Biochemist: The target is a pentapeptide repeat-containing protein from Bacteroidota: MYIEEQEFVGIDFKEKPLDKGEYEQCLFKQCDFSESTISQIRFVNCHFDSCNFSLSHTKGTSFQEVHFQNCKLVGVHFDACNPFLFGVSFDNCQLNLSSFYGRDLRKTRFLSCSLQEVDFAGANLSQAIFSDCNLSGALFDETNLEKADLRTAWNFSINPETNRIQKAKFSKEGLPGLLHKYALIIE

The starting nanobody is: QVQLQESGGGLVQAGGSLRLSCTTSGFPSNIAILSWFRQAPGEEREFVGRIYLSGGYIRYADSVKGRFTISRDNAKNTFYLQMNSLKTEDTAVYYCAAATKDLLSLYWGQGTQVTVSS

Here is the predicted structure of the unmutated complex.
């Protein structure tokens, strides 16, 4: 089925999952998708505000030009989503332990997000923006961060020998995050 | 307050196999994600693999993919790391770490030493 320009407010989808179909230009506010399935559902130009997606099942889910604001997305597998036209942005989201393993994230914006223990291994994050983000424990391995902006990100550990960081932007205060592999004594 | 204890470490020759156990207690039903990490002397901690319990998804580091397998036994509240075709570079202290459904932090075990000799 096809749904366009609808607003869903305060719905608990844990017990009765959202019906399969395509949702275009829809707004979801204060909805609870936690531990529920959104597998094979297509979201196009949708906005999620204050929703909970923690531990949701996303196999084959399509996110095309989707914005998440004030959402909890703990332990979500974005790498299980349909890769076709995959496009997301996050503002004030909690994404701890989510996975973007091997995902195309070029120019993706993460604004004021908690990204602790997020799996970015193998991802293409070229020109991505991490504004005011906590990256403690986030995995970067064979990750493309060329021209990415990390000037206001903190707690990251990125090995320059296994990641591409050419022209990436860092603050002076963040530079030790590139040096953890050397076990430096910094006093 | 989740508690973790690793076991099964030891000395093994290159090409051999070893199985590590991670026994969980202290509200193990709240565990949503279990990870394995390792740390060799003088190096930073390295991700080995992770199992997401609600979906059964398992992600392995590329360095161990095809050689290591994560499994669990719910009746014993135990997770396993089966390590096959071991190499000398696999020598490290291996840690399990668990996150509960609120996912604010990881709870860590004490580690078990694995030594692979040539």
């Amino acid at each position: 089925m096809y749904i366009e320009e609808q607003e869903f407010v305060g719905i608990d989808f844990k017990e009765k999952p959202l019906d399969k179909g395509e949702y275009e230009q829809c707004l979801f506010k204060q909805c609870d998708f936690s531990e529920s399935t959104i597998s094979q559902i297509r979201f196009v130009n949708c906005h999620f505000d204050s929703c909970n997606f923690s531990l949701s099942h996303t196999k084959g889910t399509s996110f095309q030009e989707v914005h998440f604001q004030n959402c909890k997305l703990v332990g979500v597998h974005f790498d299980a989503c349909n890769p076709f036209l995959f496009g997301v942005s996050f503002d004030n989201c909690q994404l701890n332990l989510s996975s973007f393993y091997g995902r195309d994230l070029r120019k993706t914006r993460f604004l004021s997000c908690s990204l602790q223990e997020v799996d970015f291994a193998g991802a293409n994050l070229s020109q991505a923006i991490f504004s005011d983000c906590n990256l403690s424990g986030a995995l970067f391995d064979e990750t493309n961060l060329e021209k990415a902006d990390l000037r206001t990100a903190w707690n990251f550990s990125i090995n320059p020998e296994t990641n591409r960081i050419q022209k990436a932007k860092f603050s002076k205060e963040g530079l030790p995050g590139l040096l953890h592999k050397y076990a430096l004594i910094i006093e | 307050q989740v508690q973790l204890q690793e076991s099964g470490g030891g000395l093994v020759q290159a090409g051999g196999s070893l199985r590590l156990s991670c026994t969980t207690s202290g509200f193990p039903s709240n565990i949503a994600i279990l990870s394995w990490f390792r740390q060799a002397p003088g190096e930073e901690r390295e991700f080995v693999g992770r199992i997401y319990l609600s979906g059964g998804y398992i992600r392995y580091a590329d360095s161990v993919k095809g050689r290591f397998t994560i499994s669990r036994d719910n009746a014993k509240n135990t997770f396993y790391l089966q390590m096959n075709s071991l190499k000398t570079e696999d020598t490290a202290v291996y840690y399990c770490a668990a996150a509960t459904k609120d996912l604010l932090s990881l709870y860590w075990g004490q580690g078990t030493q694995v030594t692979v000799s040539s």

All structures and binding effects here come from computation rather than experiment.

Numbering each chain sequentially, what does L106R in the binder's CDR3 do?

Structural biologist: Computed binding goes down. L106 rests against target E117, and arginine keeps that contact and adds a salt bridge. The contacts don't explain the loss. The starting design remains our template, the best design so far.

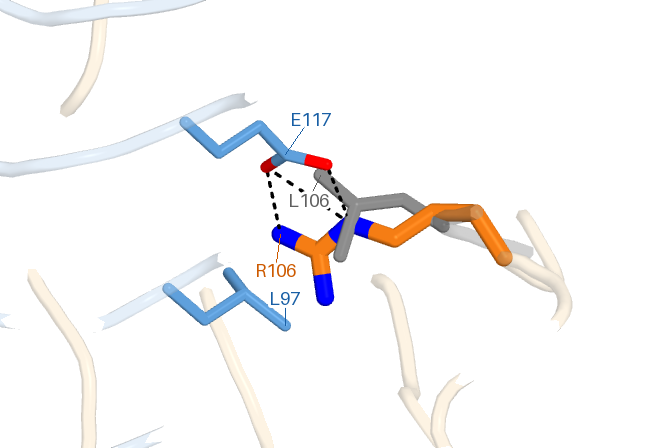
L106R is shown beside target L97 and E117, with the old side chain gray, the new one orange and target residues blue. Only one of the repeated predictions is pictured each time, with dashes for its possible hydrogen bonds; the text goes by what most predictions agree on, which may be fewer bonds.

Biochemist: What about R50A in CDR2?

Structural biologist: That mutant is a far poorer predicted binder. R50 forms a salt bridge with target E117 and hydrogen-bonds to its backbone. Alanine's side chain can do neither, and the nanobody docks differently, with A50 grazing target L85. The arginine probably anchors the original orientation.

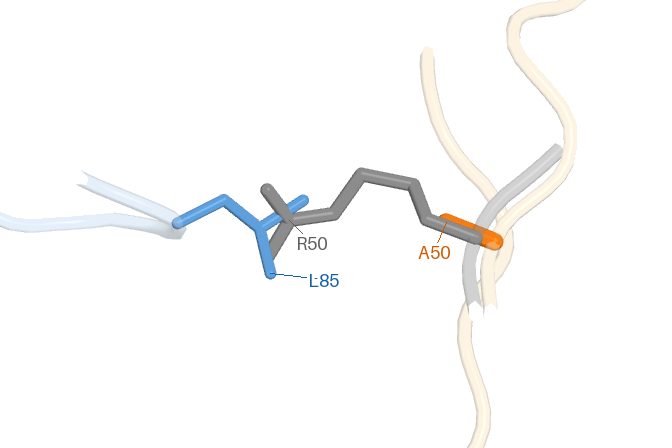
R50A appears near target L85, with the old binder laid onto the new pose.

Biochemist: And I33Y in CDR1?

Structural biologist: It is predicted to destabilize the complex severely. I33 makes a hydrophobic contact with target L97, whereas the mutant cannot be placed reliably. Tyrosine may be too bulky here.

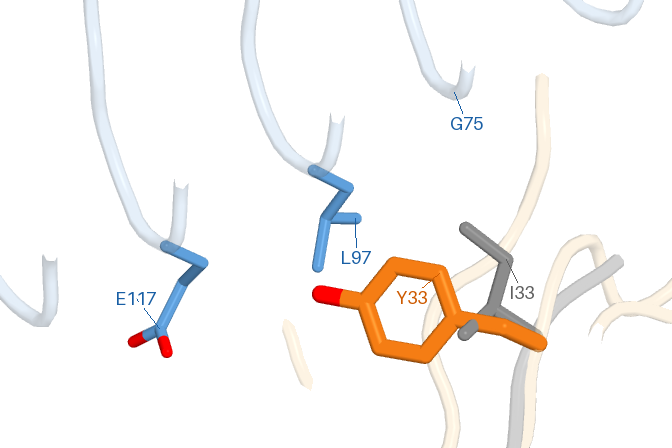
I33Y is overlaid on the template's pose near target G75, L97 and E117.

Biochemist: How does the neighbouring change, A32L, fare?

Structural biologist: It gives a poorer predicted binder. Both side chains meet target L55, but binder Y52 loses its hydrogen bond to the backbone of target L97, and binder L103 leaves target V74. The larger residue may nudge the other loops out of place.

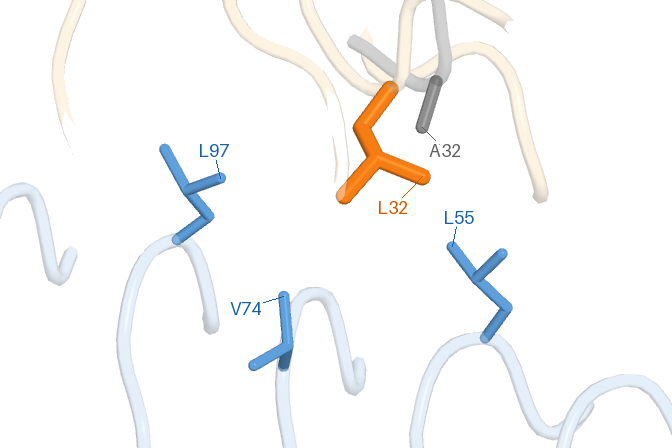
A32L is drawn with target L55, V74 and L97.

Biochemist: What happens with L106I in CDR3?

Structural biologist: Computed binding falls. Isoleucine lies against target E117 just as leucine does, so the contacts offer no clear cause. Together with the arginine result, this suggests that leucine's particular shape suits the site.

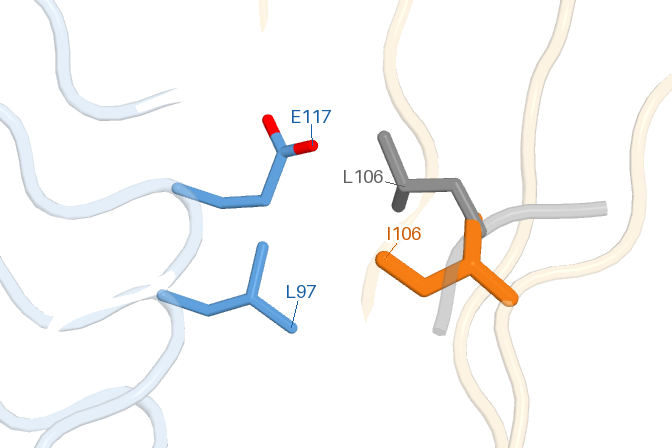
L106I sits beside target L97 and E117.

Biochemist: Suppose S54F in CDR2 comes with D102Y, L103R and L106V in CDR3?

Structural biologist: Computed binding drops sharply, and no dependable docking emerges. In the template, S54 and D102 only brush the target, while L106 meets target E117 and L103 nestles against target L55, V74 and L97. Putting a charge on that hydrophobic patch could be costly, but the changes cannot be judged separately.

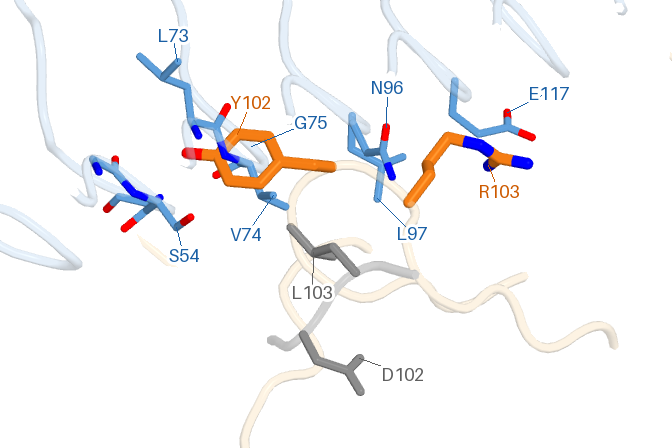
L103R and D102Y are overlaid on the template's pose, with target residues including L55, V74 and L97.

Biochemist: And R50K, S54G and R59K in CDR2, with A99V in CDR3?

Structural biologist: This is a much poorer predicted binder, with no trustworthy placement. In the template, R50 pairs with target E117, and R59 pairs with target D119 while leaning on target Y101. Binder S54 and A99 make only marginal contact. Lysine keeps the charge but lacks arginine's flat, hydrogen-bonding guanidinium group, which might matter, though neither lysine is tested alone.

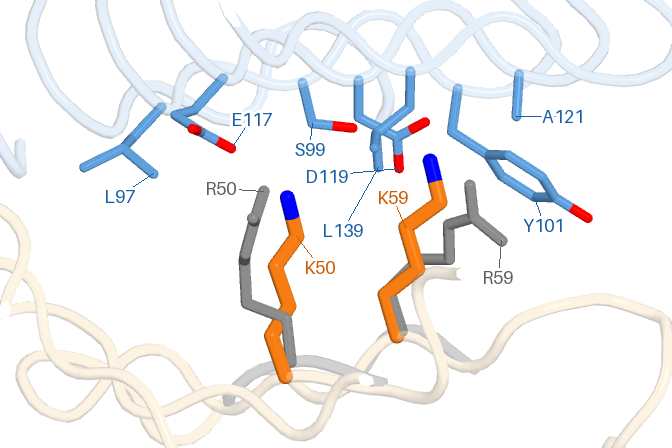
R50K and R59K are superimposed on the template's pose near target Y101, E117 and D119.

Biochemist: What does R50N do by itself?

Structural biologist: It is predicted to destabilize the complex greatly, leaving the binding orientation uncertain. Asparagine can form hydrogen bonds, but like alanine it is short and neutral. Holding target E117 seems to take arginine's reach and charge.

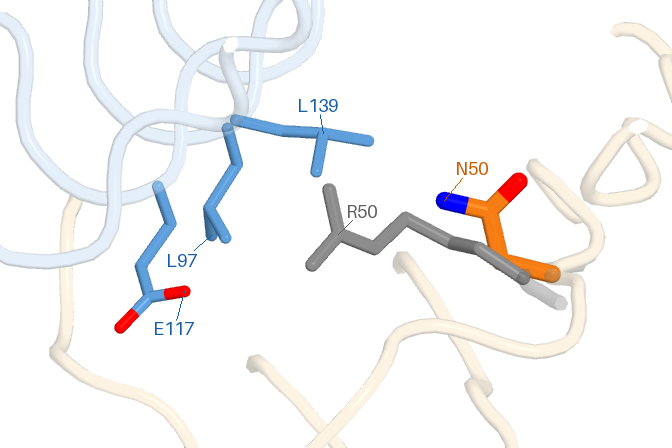
R50N is shown with target L97, E117 and L139.

Biochemist: How about A32S in CDR1 with R50K, S54Y and R59Y in CDR2?

Structural biologist: Computed binding goes down steeply, and the model is too uncertain to assign new contacts. The changes replace both arginines facing target E117 and D119, along with the alanine against target L55. Disturbed charge pairing is plausible, but no single change can be blamed.

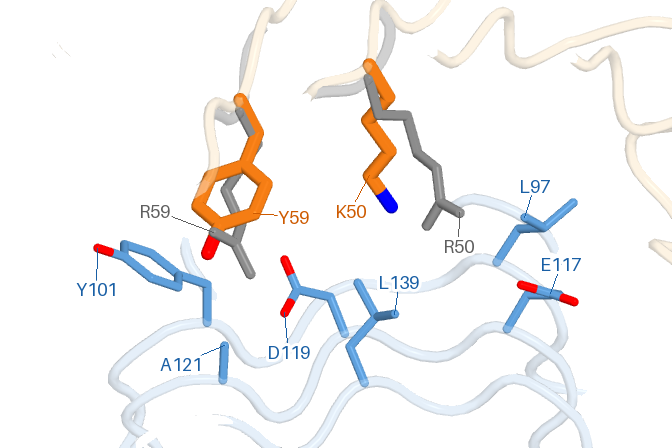
R59Y and R50K are laid onto the template's pose beside target Y101, E117 and D119.

Biochemist: What comes of Y57W in CDR2?

Structural biologist: It makes a better predicted binder and becomes the template. Both rings lie against target H77, and the broader indole may cover it better. Elsewhere, binder Y52 and K101 gain packing against target G75 and E35, respectively, and the backbone of binder L104 hydrogen-bonds to target N96. Binder L103 loses touch with target V74.

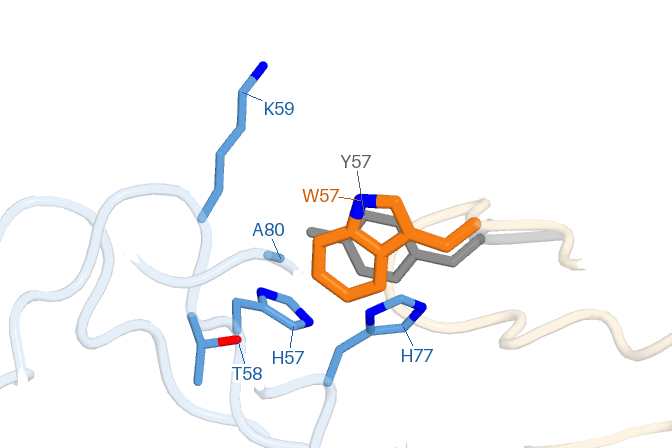
Y57W is drawn with target residues including H57, H77 and A80.

Biochemist: On that template, what does A99Y in CDR3 do?

Structural biologist: Computed binding falls a long way. Alanine scarcely reaches target L97, while tyrosine presses against it. However, binder L106 loses its contacts with target L97 and E117, and the hydrogen bond to target N96 disappears. The ring may displace its neighbours, outweighing some new packing by binder R50 and L103.

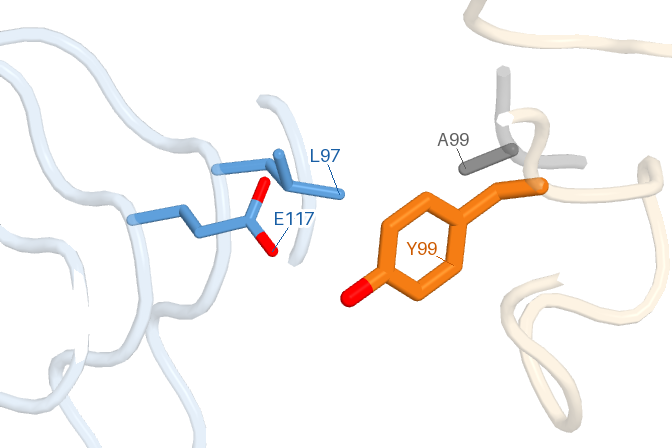
A99Y appears beside target L97 and E117.

Biochemist: And W57S in CDR2?

Structural biologist: That is predicted to destabilize the complex. Serine trades ring packing on target H77 for a hydrogen bond, and binder Y52 loses its hold on target G75 and the L97 backbone. An aromatic surface seems more useful here than a small polar group.

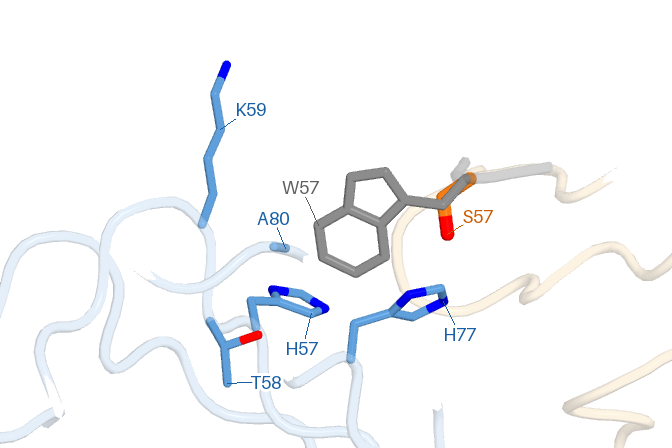
W57S is shown near target H57, H77 and A80.

Biochemist: What about G55D in the same loop?

Structural biologist: Computed binding goes up, so D55 joins W57 in the template. Glycine has no consistent contact, and aspartate only skims target H57 and H77. It may complement those histidines or restrain the loop, but such light contacts don't establish the reason.

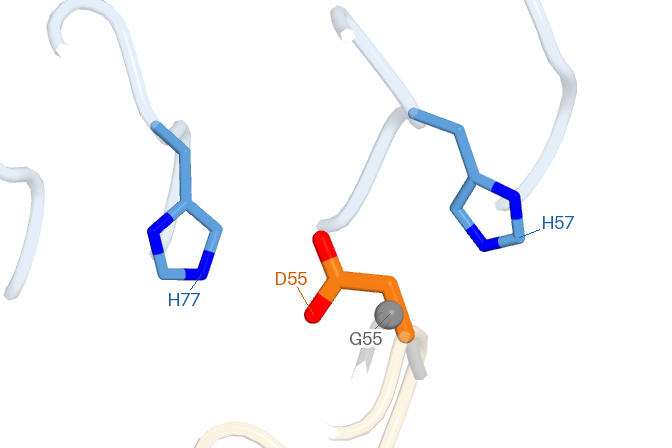
G55D is drawn with target H57 and H77.

Biochemist: With D55 present, how does A99Y fare?

Structural biologist: The mutant is a poorer predicted binder. Where alanine hardly meets target L97, tyrosine now contacts both L97 and E117 and hydrogen-bonds to the latter. Yet binder L106 again loses both those partners, and the bond to target N96 goes. The new contacts apparently don't repay the losses.

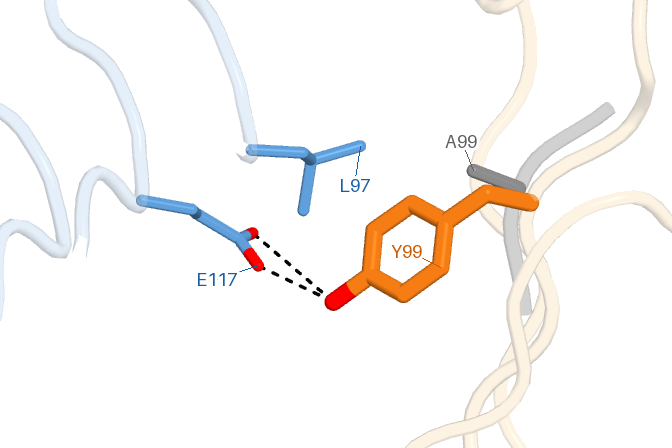
A99Y is pictured with target L97 and E117.

Biochemist: What does S54T in CDR2 do?

Structural biologist: Computed binding is essentially unchanged. A backbone hydrogen bond to target H57 gives way to packing against target L55, and binder framework residue E44 loses contact with target H180. The exchanges may balance out, and the template keeps serine.

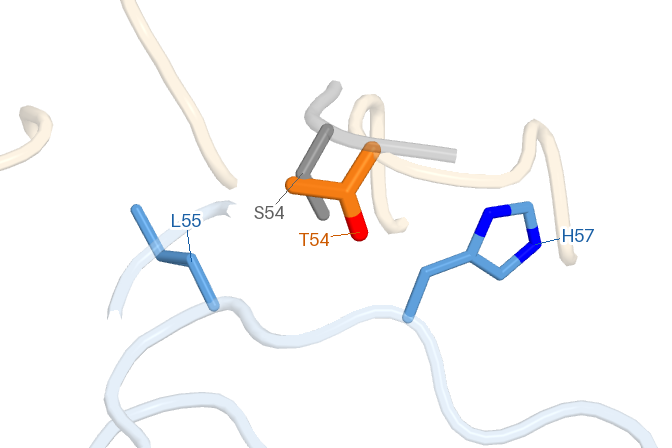
S54T appears with target L55 and H57.

Biochemist: And L104D in CDR3?

Structural biologist: It is neither a better nor a poorer predicted binder. Leucine's backbone hydrogen bond to target N96 is lost, and aspartate finds no lasting partner, suggesting that this bond is dispensable. The template stays as it is.

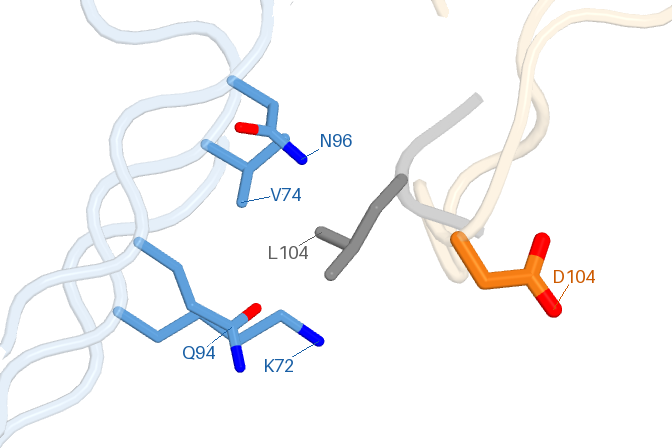
L104D is shown near target K72, V74, Q94 and N96.

Biochemist: What if I31V in CDR1 and W57Y in CDR2 accompany A99Y and L104D in CDR3?

Structural biologist: Together they are predicted to stabilize the complex, and all are kept. V31, like the isoleucine before it, makes no persistent contact. The restored Y57 still lies on target H77 and adds a hydrogen bond to target D79. Y99 settles against target V74 and L97, while D104 replaces the backbone bond to target N96 with a salt bridge to target K72.

Binder L106 loses target L97 but keeps E117, unlike in either lone A99Y mutant. Since A99Y alone lowers computed binding and L104D alone is neutral, context evidently matters. Perhaps the ring fits differently in this combination, but no one change can take the credit.

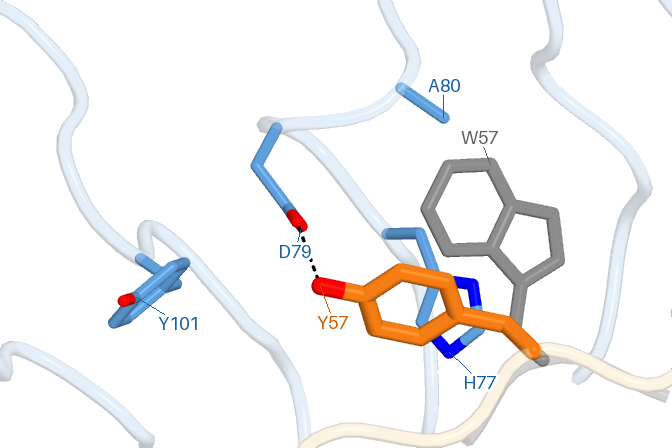
W57Y is drawn with target H77, D79, A80 and Y101.

Biochemist: Which design comes out best overall?

Structural biologist: That one, a far better predicted binder than the start, with a confidently modelled interface. It carries I31V, G55D, A99Y and L104D, and position 57 is tyrosine again: QVQLQESGGGLVQAGGSLRLSCTTSGFPSNVAILSWFRQAPGEEREFVGRIYLSDGYIRYADSVKGRFTISRDNAKNTFYLQMNSLKTEDTAVYYCAAYTKDLDSLYWGQGTQVTVSS

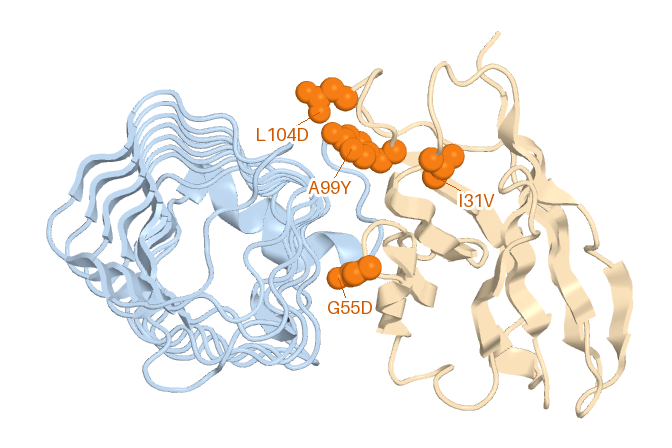
The whole complex shows the target in pale blue and the binder in pale orange, with side chains that differ from the start as orange spheres.

Biochemist: So what does this target want from a binder?

Structural biologist: The predictions favor arginines at binder positions 50 and 59, facing target E117 and D119, with the evidence strongest for R50. They favor aromatic rings at 52 and 57 against target H77, with aspartate nearby at 55. Target L55 and L97 suit the binder's small A32 and aliphatic I33, and leucine is preferred at 106. In the framework, E44 and F47 meet target S157 and L139.

Binder Y99 on the hydrophobic patch and D104 opposite target K72 are favored only within the combined change. The predictions argue against shortening R50, enlarging 32 or 33, putting serine at 57, or gaining contacts at the cost of pulling L106 off target E117.